Side-chain substitutions in a minibinder against flagellar protein FliS

Y83 of the flagellar protein FliS sat in the middle of the binding site, its aromatic ring met by three helices of a 68-residue minibinder. The surrounding helical surface offered more rings (H87, F90, F109), aliphatic side chains (I77, L81, L84, V110) and charged groups, including E76, E79, R86 and E113. All structures and binding effects described here were computed rather than measured, and may be mistaken.

Target sequence: MSKLNQYKKSEISQKKEAAEPHEIIHELLSQLNKNLSDAIKNIDKGKIDDAKEKARKAESIAYALQNCLNMRDGGEIAENLNYLYRHIRFAAKNLLEKEKTELLTSAHFVSNEILEGWKGMNSSVA

Starting binder: MKKYRGYTEEELEEVVKISRKAMKEAKEEGYDEVYEKLYSEDPKKGILKLIGILWDLFKSPGFKKFLK

Folding the sequences together gives this model.
């Protein structure tokens, strides 16, 4: 009940966050996955500048997702997600700074796994 | 027996230990430094650690659907 009572104390903020936070994260993860996929496609076509633009967006989205984490109370979930988002950012920076593309496939893989897990959690909660 | 990305649950238990060590090192030494070293030396070990962290994540109550 203590968690529920804290929840009730921020009732207006709580209602807004409960109705929107999952959808916002879902959209961010979808955009992250799409931008990583597009970066890879552009690399396959030899369009490095277009790929860098997608990687820049992916890096920014992963940063935003990190800022959404509750590292204080999120426990192992928050720590695991933080490591995964940082890996995605590292892969994007390798393209942006060094034109190294080797890590983008694993970054896209990770983004897809997180996205699918997030979608599964939403259907379970609903 | 359930597998995740080609690994059995027994194998994943060991992989999770390796992944948690990598996360601890990243927190202490810097994330980019750990990633750079890892992927420069052996990309397969880097991917393995990602799989371990994903498995550890999906075992949590919020992500249990992947365990079915």
């Amino acid at each position: 009940m203590s968690k529920l009572n804290q929840y009730k104390k921020s009732e207006i903020s709580q209602k807004k966050e409960a109705a929107e936070p999952h959808e916002i994260i879902h959209e961010l993860l979808s955009q992250l996955n799409k931008n990583l996929s597009d970066a890879i496609k552009n690399i396959d076509k030899g369009k490095i500048d277009d790929a860098k633009e997608k990687a820049r967006k992916a890096e920014s989205i992963a940063y935003a997702l990190q800022n959404c984490l509750n590292m204080r109370d999120g426990g192992e979930i928050a720590e695991n997600l933080n490591y995964l988002y940082r890996h995605i950012r590292f892969a994007a920076k390798n393209l942006l700074e060094k034109e190294k593309t080797e890590l983008l496939t694993s970054a896209h893989f990770v983004s897809n796994e997180i996205l699918e897990g997030w979608k599964g959690m939403n259907s379970s909660v609903a | 027996m359930k597998k995740y990305r080609g690994y059995t649950e027994e194998e994943l238990e060991e992989v999770v230990k390796i992944s948690r060590k990598a996360m601890k090192e990243a927190k202490e030494e810097g994330y980019d430094e750990v990633y750079e070293k890892l992927y420069s030396e052996d990309p397969k070990k880097g991917i393995l650690k990602l799989i371990g962290i994903l498995w550890d994540l999906f075992k949590s109550p919020g992500f249990k659907k992947f365990l079915k």

Each mutant was built on, and compared with, the best design so far, called the reference.

1. The first mutant combined A22V in binder helix 1 with Y35F in helix 2. A22 had only grazed target Y83, while Y35 had lain against target Y83, R86, H87 and F90 and hydrogen-bonded to the backbone of Y83 and H87. Computed binding went up sharply, and both substitutions entered the reference. V22 now rested on Y83, and F35 kept all four packing partners without the hydrogen bonds. A fuller nonpolar fit may have outweighed the lost hydroxyl, though neither substitution could be credited alone.

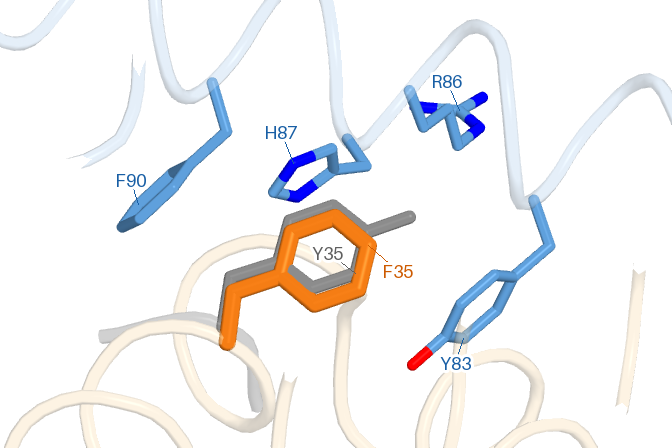
Y35F beside target Y83, R86, H87 and F90, with the old side chain gray, the new one orange and target residues blue. Only one of the repeated predictions is pictured each time, with dashes for its possible hydrogen bonds; the description keeps to bonds found in a majority of the models.

2. F58I replaced a helix 3 ring that leaned on target E113. Predicted binding was essentially unchanged, and the reference stood. I58 made no lasting target contact, and the salt bridge from binder R5 to E113 was among the other losses, suggesting that these interactions contributed little.

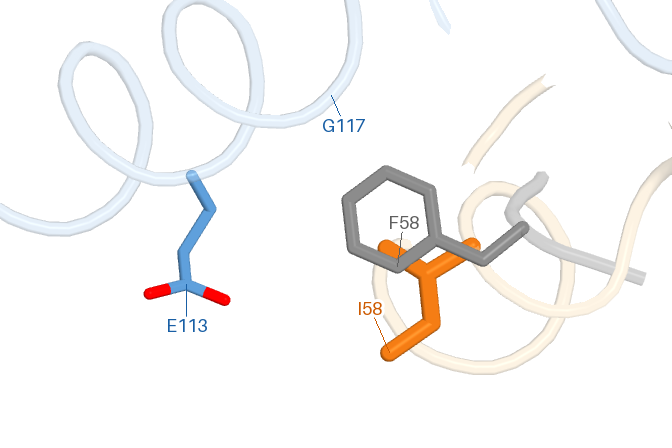
F58I with target E113 and G117.

3. L57F altered the neighboring leucine, which nestled against target I77, N80 and L81. The substitution was predicted to weaken binding greatly and was dropped. The mutant could not be placed reliably on the target, so its contacts were unknown. Possibly the rigid ring was too bulky for a space that suited leucine.

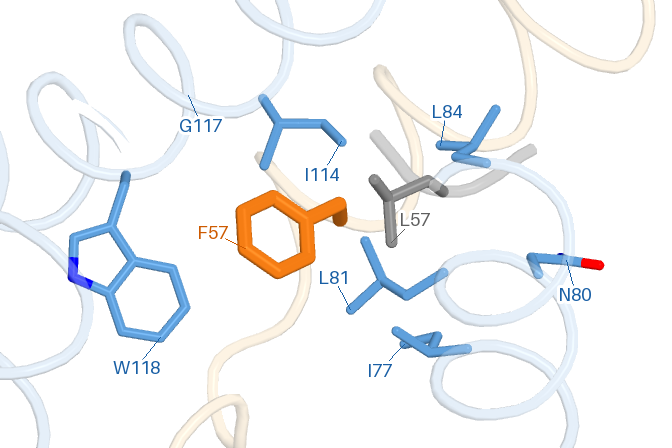
L57F with target I77, N80, L81, L84, I114, G117 and W118.

4. L50V and L54R were made together in helix 3, where L50 touched target H87 and V110, and L54 touched target L84, F109 and E113. Computed binding went down steeply, so both leucines stayed. V50 lost V110, while R54 kept its neighbors and added a salt bridge to E113. Placing a charge against nonpolar L84 and F109 may have cost more than the bridge repaid, but the two substitutions were not separated.

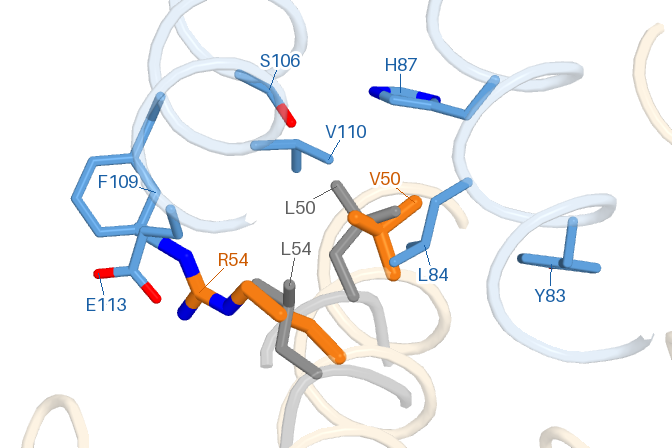
L50V and L54R with target Y83, L84, H87, S106, F109, V110 and E113.

5. L50A trimmed the leucine lying on target H87 and V110 to a methyl group. No appreciable change in affinity was expected, and L50 was retained. A50 still reached H87, and binder L54 took up the V110 contact, perhaps compensating. This tolerance of a small residue pointed to L54R as the likelier liability in the previous mutant.

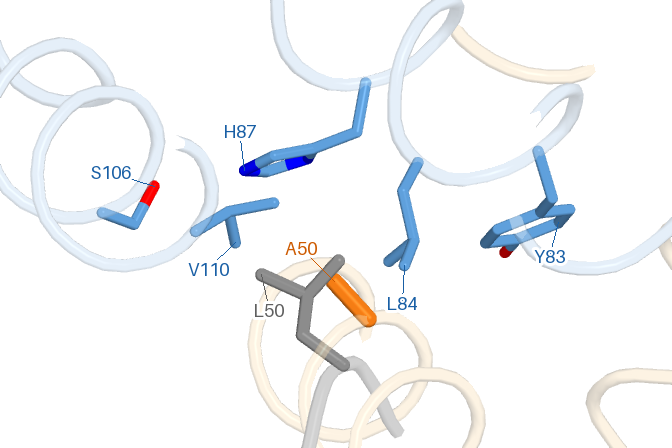
L50A with target Y83, L84, H87, S106 and V110.

6. In helix 2, Y31E exchanged a tyrosine that hydrogen-bonded to target N82 and lay against Y83 and R86. Predicted binding was reduced, and the mutant was set aside. E31 formed a salt bridge with R86 but gave up N82 and Y83. The ion pair apparently could not replace the ring and its hydroxyl, even with binder R20 gaining contacts elsewhere.

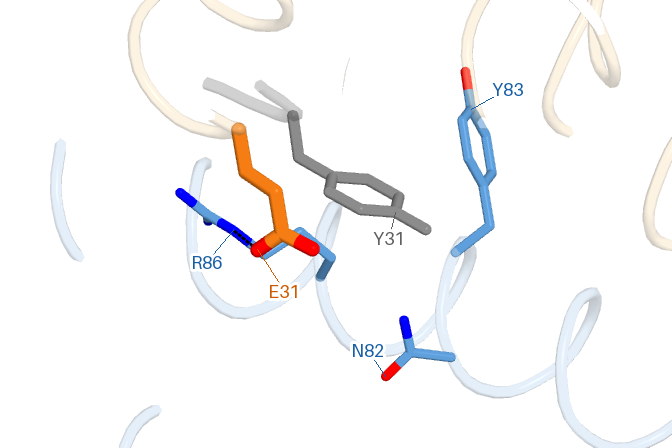
Y31E with target N82, Y83 and R86.

7. R20K changed the helix 1 arginine that formed a salt bridge with target E76. This was expected to enhance affinity, and K20 was carried forward. Lysine made the same bridge, so the contacts did not explain the gain.

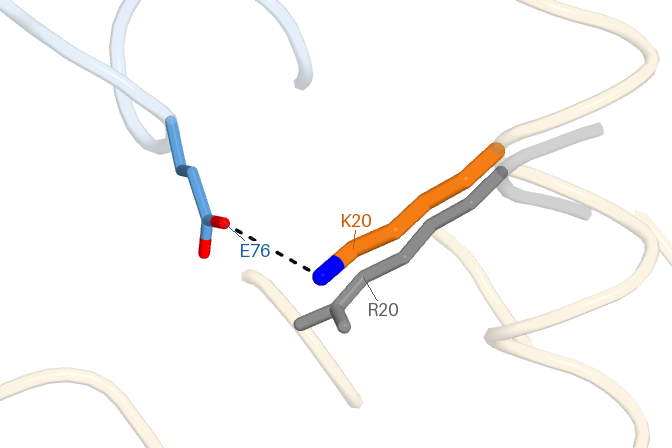
R20K with target E76.

8. F58W enlarged the helix 3 ring resting on target E113. Computed binding went down, leaving F58 in the reference. W58 kept E113 and also reached target G117. Since isoleucine had been tolerated here, the likelier problem was excess bulk so close to the target helix.

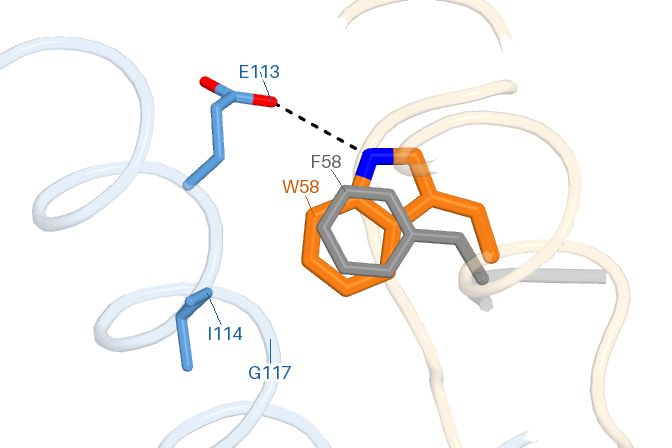
F58W with target E113, I114 and G117.

9. F35I put a branched aliphatic side chain in place of the helix 2 ring that spanned target Y83, R86, H87 and F90. It was predicted to diminish binding and was not kept. I35 no longer reached R86, and binder Y39 lost its hydrogen bond to H87. A broad, flat ring probably covered this patch more fully.

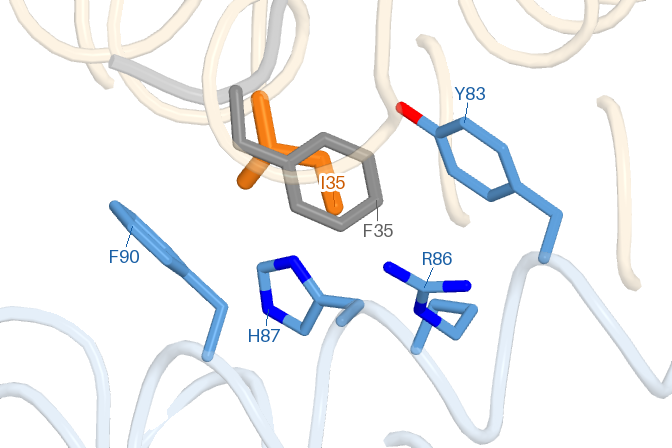
F35I with target Y83, R86, H87 and F90.

10. K49I replaced a helix 3 lysine that had no persistent contact with the target. Predicted binding was improved, and this mutant became the reference. I49 settled against target Y83, joining the binder side chains already gathered there. Trading a flexible, charged residue for a compact hydrophobic one plausibly buried that ring better.

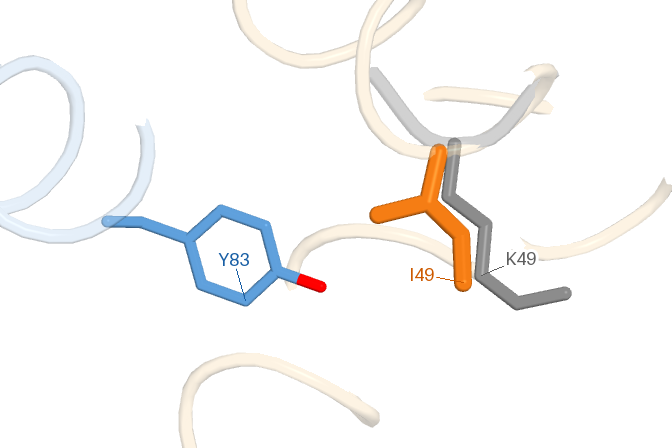
K49I with target Y83.

11. L50Y introduced a ring where the helix 3 leucine now touched target Y83, H87 and V110. The substitution was expected to reduce affinity, and leucine stayed. Y50 gained target S106 and F109 but left Y83, while binder L54 lost F109. The larger side chain may have crowded its neighbor away from a useful contact.

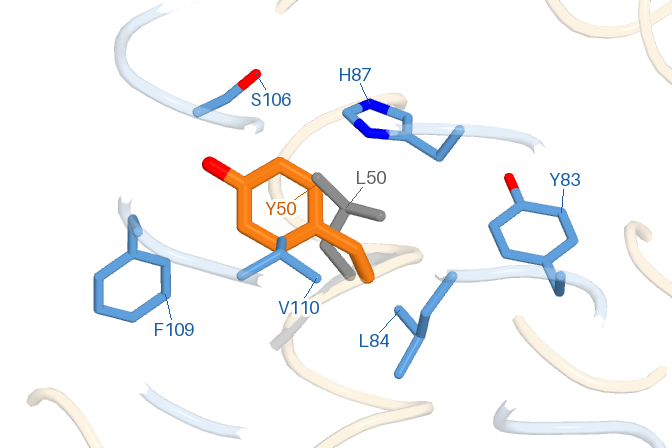
L50Y with target Y83, L84, H87, S106, F109 and V110.

12. D56L removed a helix 3 aspartate that hydrogen-bonded to target N80 and sat near the like charge of target E76. Computed binding held about level, and the reference was kept. L56 only brushed N80, the bridge from binder K20 to E76 disappeared, and binder M23 lost target E79 and N80. Any relief from repulsion was perhaps offset by these losses.

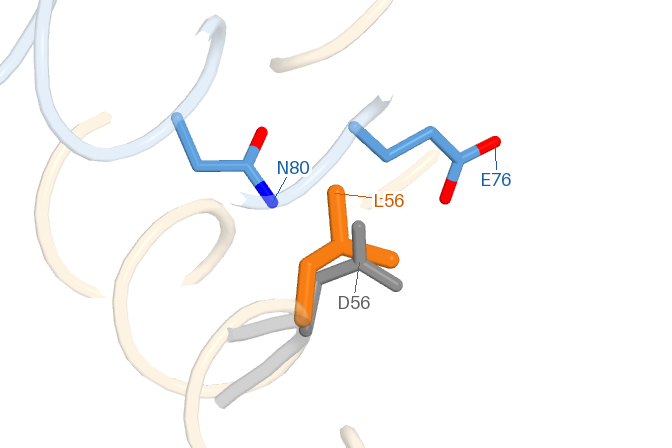
D56L with target E76 and N80.

13. L50I swapped the leucine against target Y83, H87 and V110 for its isomer. Predicted binding was about the same, so L50 remained. I50 held H87 and V110 but not Y83, consistent with a position that accepted nonpolar residues of modest size.

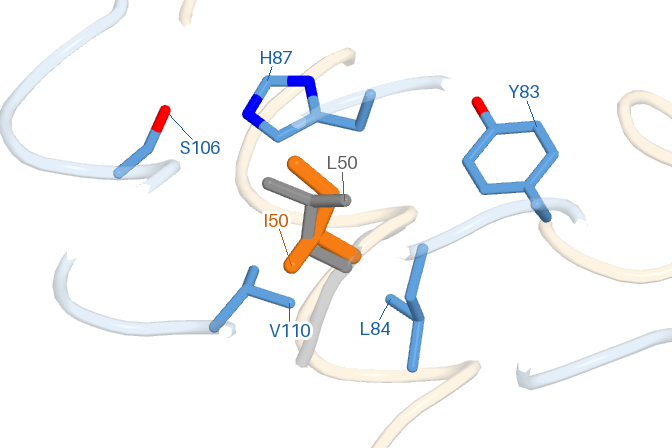
L50I with target Y83, L84, H87, S106 and V110.

14. I47Y changed a helix 3 residue that scarcely reached target S106. The expected affinity hardly moved, and the substitution was not adopted. Y47 lay against both S106 and target F109, but added contact in this area seemed to be worth little.

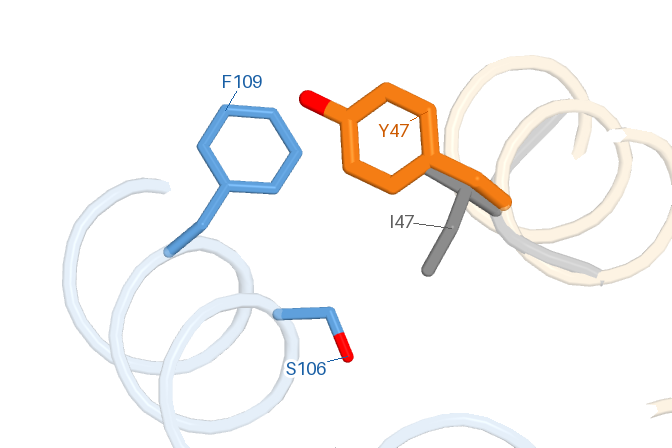
I47Y with target S106 and F109.

15. S60I replaced a serine in the loop after helix 3 that touched target I77. With computed binding essentially unchanged, the reference kept S60. I60 met the same residue and no other, which may be why its extra nonpolar surface brought no benefit.

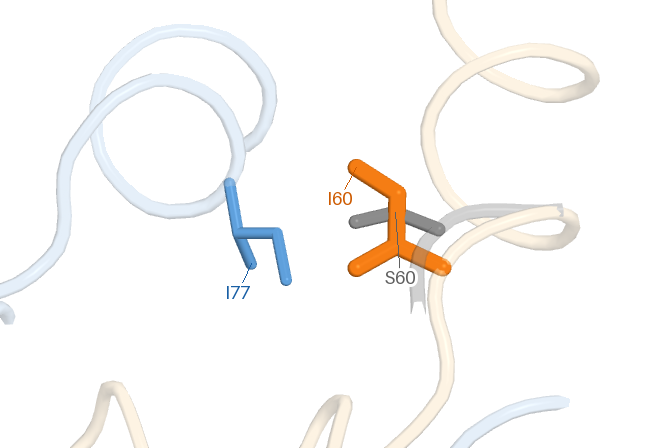
S60I with target I77.

16. F35V shortened the helix 2 side chain that covered target Y83, R86, H87 and F90. It was predicted to weaken binding, and F35 was retained. V35 touched only Y83 and F90, and binder D32 lost both its contact with F90 and its salt bridge to target K93. As with isoleucine, a smaller branched residue seemed unable to stand in for the ring.

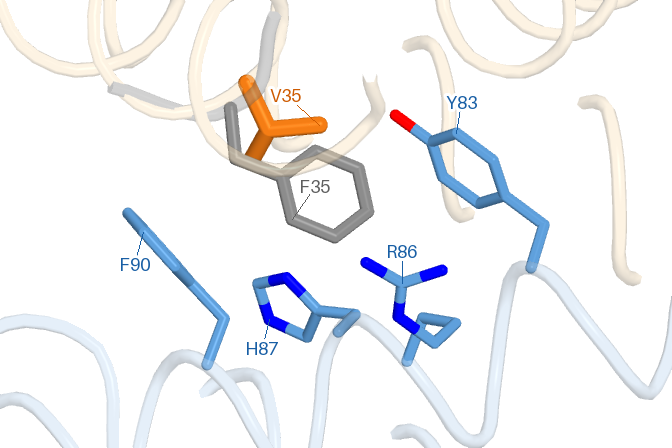
F35V with target Y83, R86, H87 and F90.

The best design overall was mutant 10, carrying A22V, Y35F, R20K and K49I. Its predicted binding was greatly improved over the start, and its interface was modelled with confidence.

Final binder: MKKYRGYTEEELEEVVKISKKVMKEAKEEGYDEVFEKLYSEDPKKGILILIGILWDLFKSPGFKKFLK

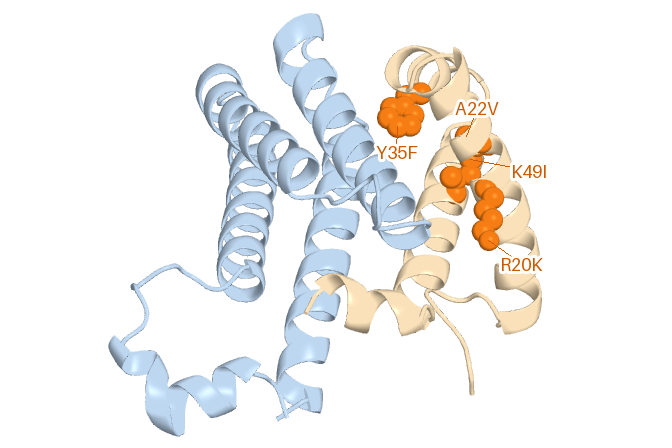
The final complex, with the target pale blue, the binder pale orange and the side chains that differ from the start as orange spheres.

The predictions favored a binder that surrounded target Y83 with hydrophobic side chains, supplied by M23, Y31, F35, I49, L50 and I53. Binder V22 was retained too, though its contact with Y83 did not persist in the final model. Position 35 did best with phenylalanine, which extended to target R86, H87 and F90, and position 31 preferred tyrosine to glutamate. On helix 3, leucine at 54 suited target L84 and F109, and leucine at 57 suited target I77 and L81. Around this core, binder R5, K20, K27, D32 and E36 paired with target E113, E76, E79, K93 and K98, respectively, with lysine favored over arginine at 20.

The predictions argued against extra bulk on helix 3 in the form of tyrosine at 50, tryptophan at 58 and especially phenylalanine at 57. They also disfavored small branched residues at 35 and probably a charge at 54. Alanine or isoleucine at 50, isoleucine at 58 or 60, tyrosine at 47 and leucine at 56 were tolerated without gain.